The target was a viral Holliday junction resolvase.

Target sequence: MRYENNEDLKRELKAIKKFVGLFKGSYKKLGPNDIDFRIFDSNNKICAYAEVKGKSCLLKDSFPLYVAARKLVKLCDKRLNPIIMWACEDGIIYAKVPELVGEMRWGGRTEVRDEAVNDKELMVYFEDPKPFKYVKF

Starting minibinder sequence: MSEEELSKKQLKELLLDLIEERIKEEAKGGKKLPYSEETKKRMKEYRKKRRLTAAEVIEIREEYRKKIEEAEQ

Backbone model:
Amino acid sequence: MRYENNEDLKRELKAIKKFVGLFKGSYKKLGPNDIDFRIFDSNNKICAYAEVKGKSCLLKDSFPLYVAARKLVKLCDKRLNPIIMWACEDGIIYAKVPELVGEMRWGGRTEVRDEAVNDKELMVYFEDPKPFKYVKF
Amino acid sequence: MSEEELSKKQLKELLLDLIEERIKEEAKGGKKLPYSEETKKRMKEYRKKRRLTAAEVIEIREEYRKKIEEAEQ
């Protein structure tokens, strides 16, 4: 069961607003079972779908980035023109999903998470910064 | 079959399991489903890092979708 709080929503909204502002676009927050956002270009046409993840660190300290394999597979749909981004403290890091190359590993960040059986799952780590773009807040 | 080819085949099988679970989730309105016990076992049996290219996962998903469409004719 996933719990979201007001602080998570604030970080998510800050990131997507900064991102669409780069091209004078807009967004719509989708339902809890969908990808986080539908993105519209300056002509109000759908141009992308974005998943946004928070990361409590500075951009310079953000790597490796990671996401659950289950969520990455959800984003691996050519028709979505999918974007993934991480909202750090001082900016965002984002990439086009088809450009991603990562490493699959069982479990989470620490072995303490292994004790929570429901939290343990296949993860994908991205250590190569090449496909990612950065935007300071 | 070389070790490299066997590893790629094992990875593709795991990705197909994850894709199938995603499709089942979509059928239930996007409600998250727990991994099957078989999928959990496969995940635990991997003991070394596995490279994943998102473009390959996209291709696998499109192949699966095409097979479903052909079966529905």

No experiments were used, so all structures and binding effects here are computational predictions.

The first mutant combined K48->M with R51->V and was computed to be unfavorable relative to the starting design. Binder K48, in a loop, had only grazed target M104, while R51, in the binder's strand, had rested against target V101. The mutant could not be placed reliably on the target, and neither substitution could be blamed individually. The starting design remained the incumbent, the best design so far.

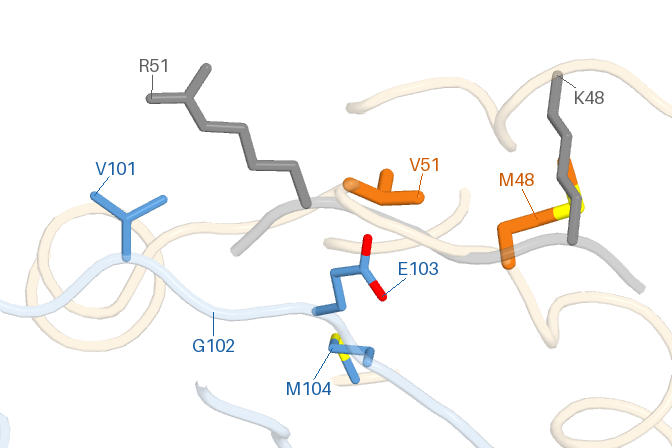
Close-up of R51->V and K48->M near target V101, G102, E103 and M104, with old side chains gray, new ones orange and target residues blue. The close-ups each come from a single predicted structure, whose polar contacts are dashed; a bond that most other predictions lack is treated as absent in the text.

R50->P was also computed to be unfavorable and was discarded. In the strand, R50 had lain against target M104 and shared a backbone hydrogen bond with it. Proline lacks an amide hydrogen and restricts the backbone, so it may have disrupted this pairing, leaving the binding mode uncertain.

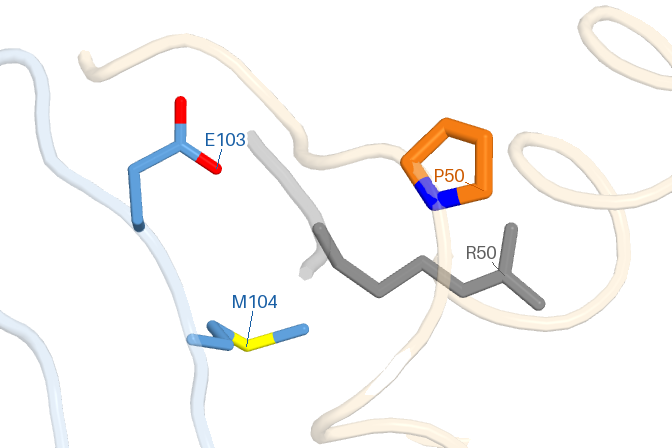
R50->P, overlaid on the earlier design's pose, with target E103 and M104.

Pairing I19->M with A54->E gave an unfavorable computed result, and the incumbent stayed. I19, in the first helix, had touched target V73. A54, in the third, had sat against target V97 and L100, bonding to the L100 backbone. No dependable pose emerged. A charged glutamate plausibly suited that nonpolar patch poorly, although the methionine may have contributed.

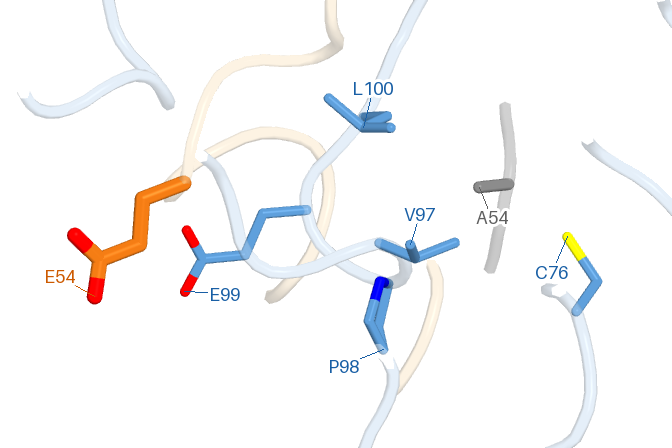
A54->E, overlaid on the earlier design's pose, with target C76, V97, P98 and L100.

The mutant carrying K49->L and R51->F was computed to be unfavorable and was set aside. Loop residue K49 had brushed target E103 and M104, and R51 had leaned on target V101. Exchanging both positive side chains for hydrophobic ones left the complex poorly defined, for reasons the contacts did not reveal.

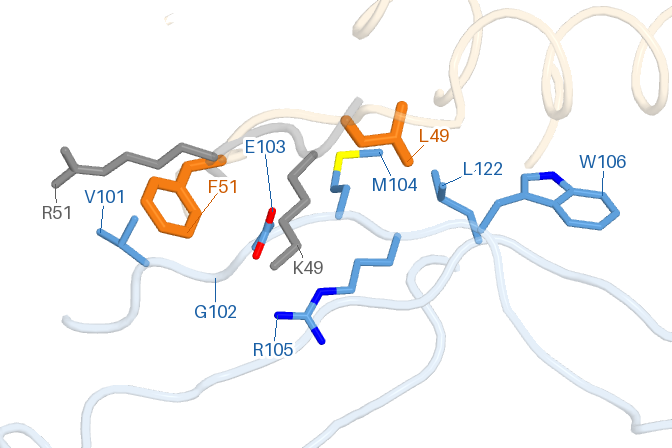
R51->F and K49->L beside target V101, E103, M104 and R105.

Y46->F together with R61->K was computed to be favorable, and this mutant became the incumbent. Loop residue Y46 had made no consistent target contact, whereas F46 settled against target W106 and L122. Removing the hydroxyl may have suited the ring to that hydrophobic surface. In the third helix, K61 kept the arginine's hydrogen bonds to the backbone of target V73 and K74, lost its salt bridge to D77 and touched C76. The benefit could not be divided between the substitutions.

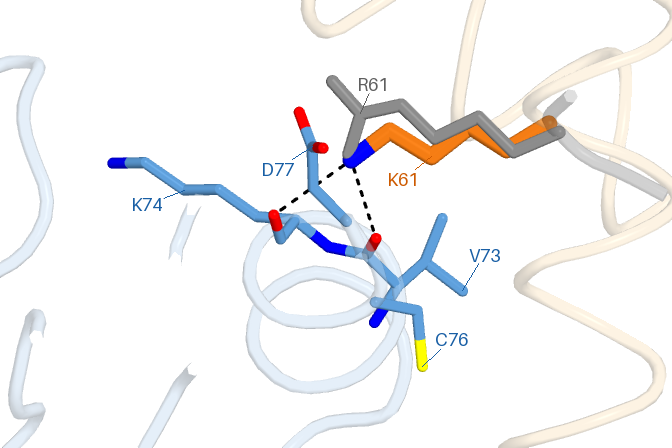
R61->K with target V73, K74, C76 and D77.

On this background, I60->M was computed to be strongly unfavorable and was rejected. I60, in the third helix, had no regular contact with the target, yet the mutant lacked a trustworthy pose. The contacts offered no explanation, though a disturbance of the binder's own packing was possible.

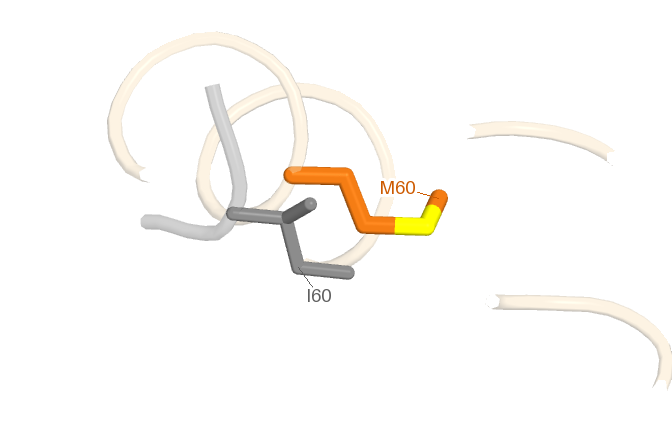
I60->M, with no target residue near enough to be drawn.

The computed effect of R22->Q with F46->L was essentially neutral, so neither was retained. In the first helix, Q22 still touched target K74 but no longer set a positive charge beside it. L46 kept the contact with target L122 and lost that with W106. Relief of repulsion may have offset the poorer packing, or both effects may have been small.

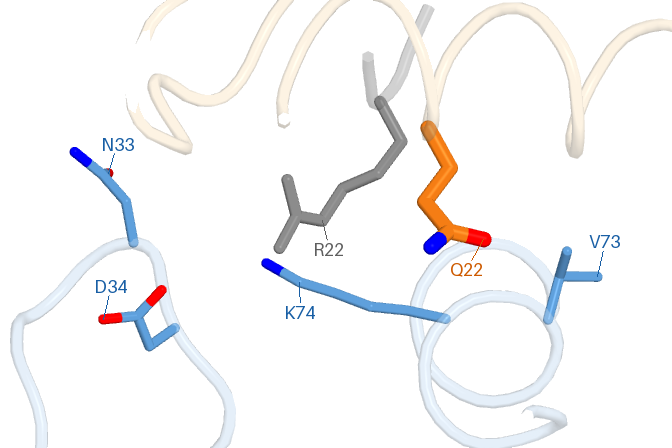
R22->Q with target N33, D34, V73 and K74.

Combining L52->Q and K61->H was computed to be highly unfavorable, leaving the incumbent in place. Strand residue L52 had nestled against target L72 and M104 while pairing with the G102 backbone, and K61 had reached the backbone of target V73 and K74. The mutant's placement was unreliable. Glutamine brought polarity to a hydrophobic site and histidine had less reach than lysine, so either could have been responsible.

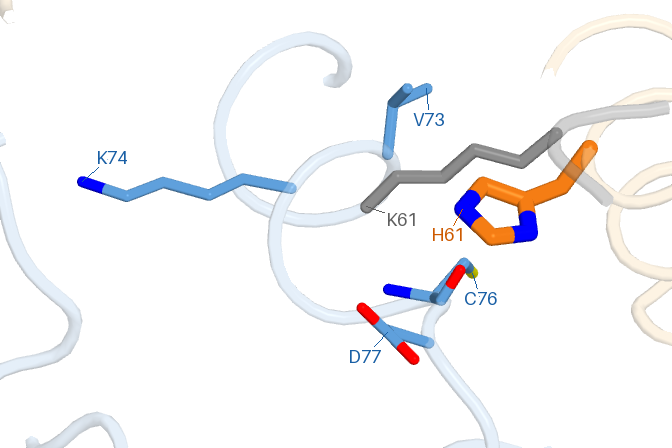
K61->H, overlaid on the earlier design's pose, with target V73, K74, C76 and D77.

F46->V was computed to be unfavorable and was dropped. The phenylalanine had spanned target W106 and L122, but with valine no convincing complex was obtained. Since leucine had been tolerated alongside R22->Q, valine was probably too short or too constrained by its branching.

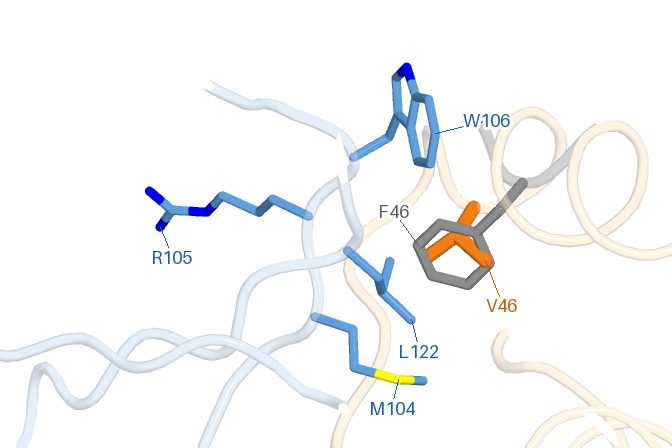
F46->V with target M104, R105, W106 and L122.

E20->K with R50->Q was computed to be strongly favorable and supplied the new incumbent. Position 20, in the first helix, had no persistent target contact before or after. Q50 preserved the backbone hydrogen bond to target M104 but gave up the arginine's packing there. Elsewhere, binder L18 met target V73, R22 met R70, and E26 formed a salt bridge with R79, while binder L11 left M104. This suggested a resettling of the first helix, which could not be assigned to either substitution alone.

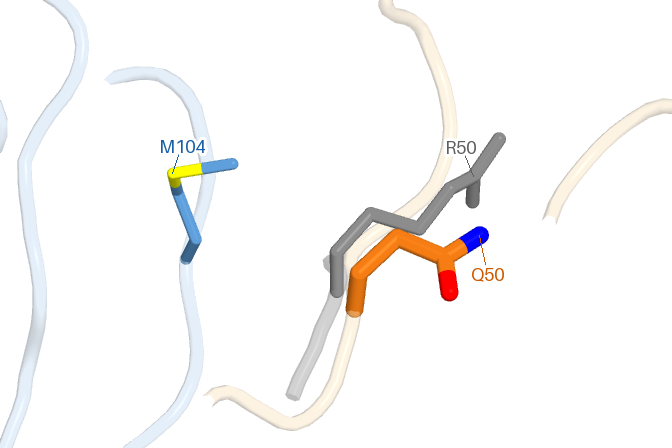
R50->Q beside target M104.

For L18->Q with I58->V, the computed effect was severely unfavorable, and both were discarded. L18 had covered target V73, and I58, in the third helix, had fitted against target C76, K78 and P98. The mutant had no well-defined pose. Each substitution removed nonpolar surface from a contact, a plausible cause of the decline.

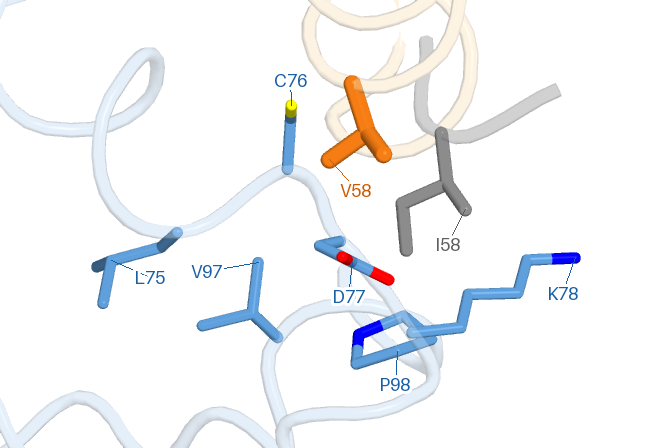
I58->V with target C76, K78, V97 and P98.

K49->P was computed to be favorable and was carried forward. Proline lay against target E103 and R105, just as lysine had in the incumbent, so the contacts did not explain the gain. It may have stiffened the loop leading into the strand, where it would not interrupt the backbone pairing at position 50.

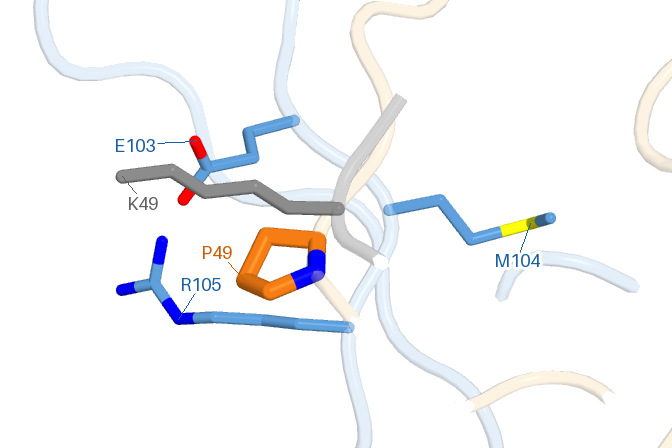
K49->P with target E103, M104 and R105.

E26->Q, in the first helix, was computed to be unfavorable and was not kept. E26 had by then come close to the similarly charged target D77, and glutamine made no lasting target contact. Binder L14, L52 and T53 gained contacts with target L122, M104 and V101, respectively, but a salt bridge that K61 had formed with D77 in the incumbent disappeared. That loss may have outweighed any relief of repulsion.

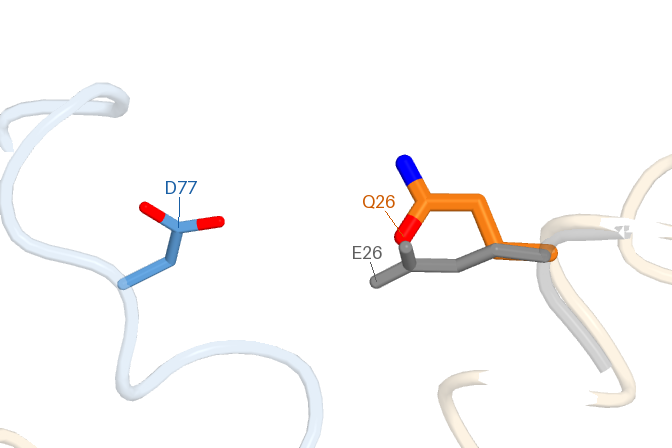
E26->Q near target D77.

The incumbent also survived Q50->H with V57->A, a pair computed to be markedly unfavorable. H50 maintained the backbone bond to target M104, and A57, in the third helix, still touched target C76, though with a smaller side chain. Binder L11 and L15 gained contact with target M104, and K44 with W106, while binder R22 and K32 lost target R70. The binder seemed to have shifted, but which substitution moved it was unclear.

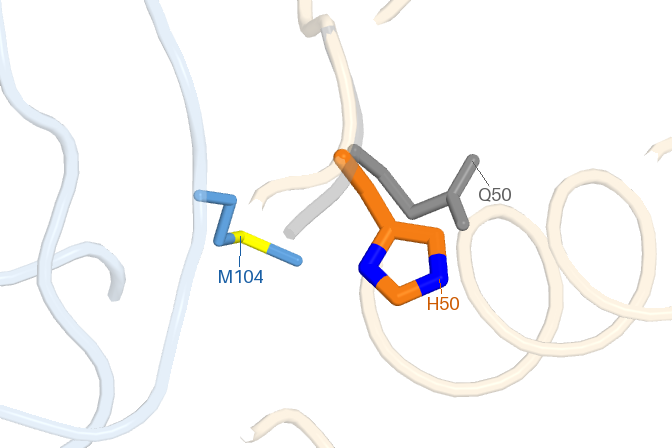
Q50->H beside target M104.

R22->Y was computed to be very unfavorable and was rejected. The arginine had stretched along target R70 and V73, whereas tyrosine touched K74 instead. Hydrogen bonds from binder Y35 to target E121 and from F46 to W106 also vanished. Because glutamine had been tolerated in an earlier double mutant, the bulky ring was a likelier cause than the lost charge.

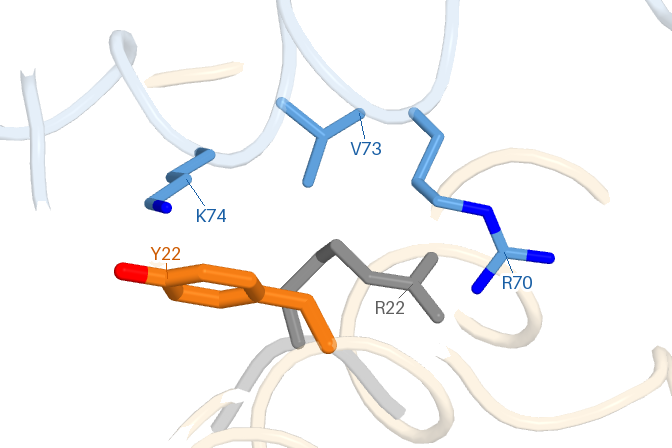
R22->Y with target R70, V73 and K74.

A55->K was computed to make little difference, so alanine stayed. Both side chains only skimmed target P98, consistent with a peripheral position on the third helix. Binder L52, T53 and A54 picked up contacts with target M104, V101 and P98, respectively, while I58 lost target K78.

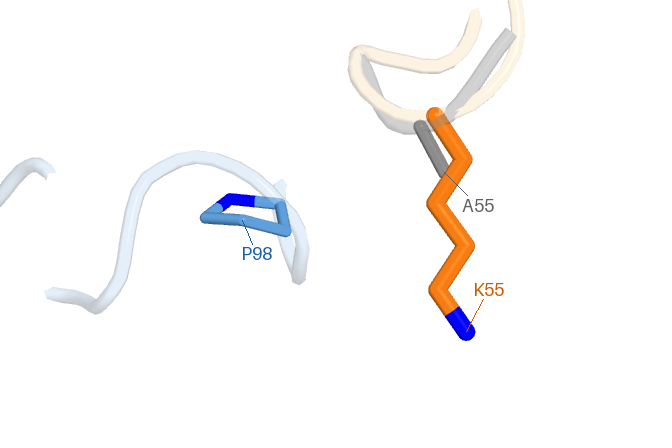
A55->K near target P98.

The mutant bearing F46->E and A54->F was computed to be strongly unfavorable and was abandoned. F46 had lain against target M104 and L122 with a backbone hydrogen bond to W106, and A54 had sat against target V97 and L100. No credible pose was found. Charge on a hydrophobic surface, crowding at the alanine site, or both could have accounted for this.

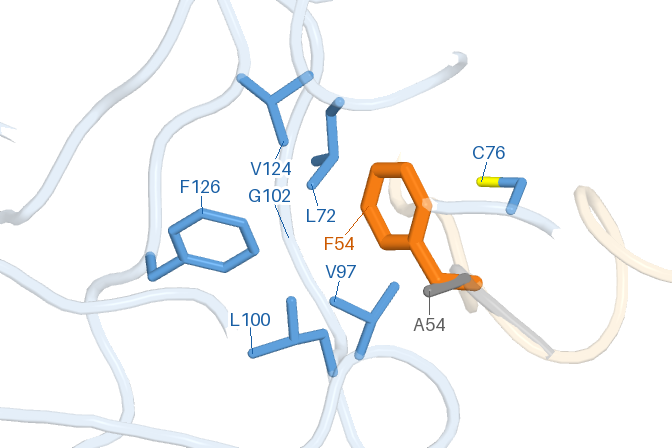
A54->F with target L72, C76, V97, L100 and V124.

A54->W with K61->N was computed to be unfavorable, and the incumbent was retained. Tryptophan preserved the alanine's contacts and extended to target L72, C76, M104 and V124. N61 bonded to the backbone of target C76, giving up the lysine's bonds to V73 and K74 and its salt bridge to D77. Binder I19 and R22 also lost target V73 and R70, respectively. Fuller packing at position 54 thus did not ensure a better mutant, although the shortened residue 61 may have masked a benefit.

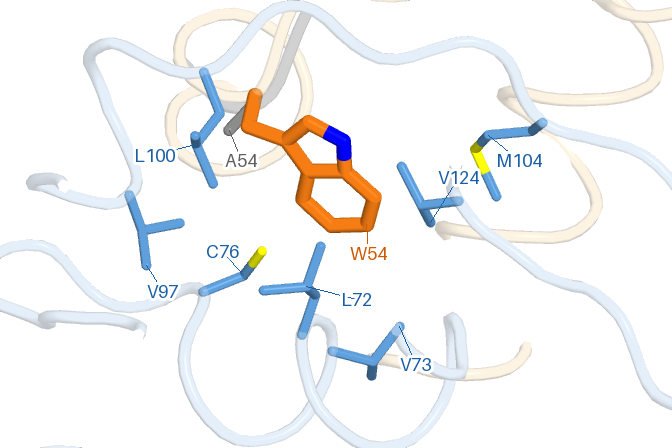
A54->W with target L72, C76, V97, L100, M104 and V124.

I19->V was computed to be favorable and replaced the incumbent. Valine only grazed target V73, against which isoleucine had rested. Binder L52 and T53 gained contacts with target M104 and V101, while R22 moved from target R70 toward K74, Y35 lost its bond to target E121, and A54 lost its packing against target L100. The smaller side chain may have let the strand seat more closely, but these mixed changes did not clearly explain the gain.

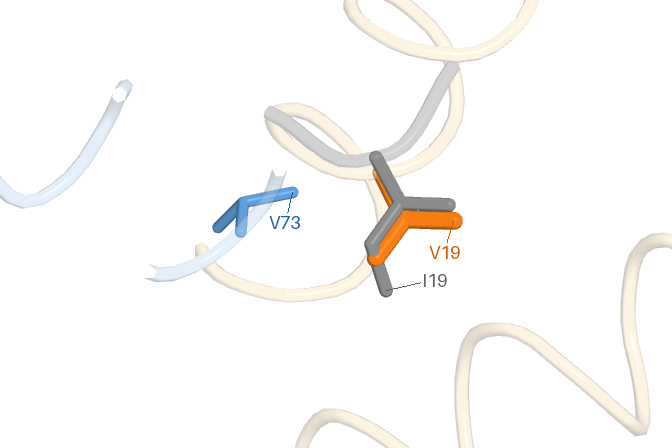
I19->V beside target V73.

This mutant was the best design overall, carrying I19->V, E20->K, Y46->F, K49->P, R50->Q and R61->K. It had a confidently modelled interface and was computed to be far more favorable than the starting design.

Final minibinder sequence: MSEEELSKKQLKELLLDLVKERIKEEAKGGKKLPYSEETKKRMKEFRKPQRLTAAEVIEIKEEYRKKIEEAEQ

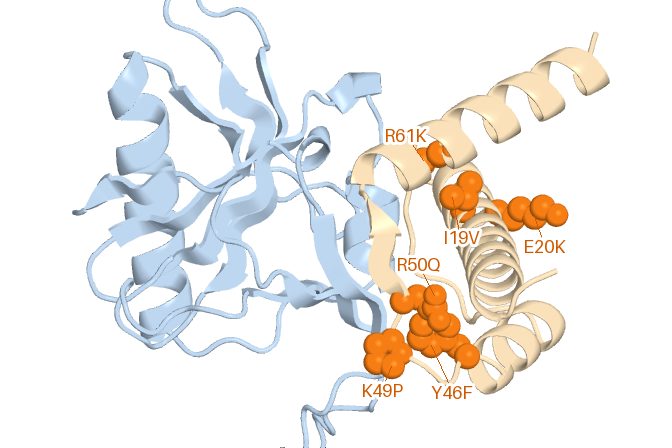
The final complex, with the target pale blue, the binder pale orange and side chains that differ from the start shown as orange spheres.

Overall, the predictions favored a binder whose backbone paired with target M104, G102 and L100 through positions 50, 52 and 54, with proline at 49 but not at 50. Around this pairing they favored hydrophobic side chains: phenylalanine at 46 near target M104, W106 and L122, leucine at 52, alanine at 54, and valine and isoleucine at 57 and 58 against target C76. Along the target's V73 helix, they favored a small valine at 19, a flexible side chain at 22 and a lysine at 61 long enough to reach the backbone. Binder R65 provided a salt bridge to target D77.

The predictions argued against valine at 46, tyrosine at 22, glutamine at 26 and methionine at 60, despite that position's lack of target contact. Less certainly, because the evidence came from double mutants, they disfavored polar or charged residues at 18, 46, 52 and 54, aromatic residues at 54, loss of R51, and smaller side chains than those retained at 57, 58 and 61.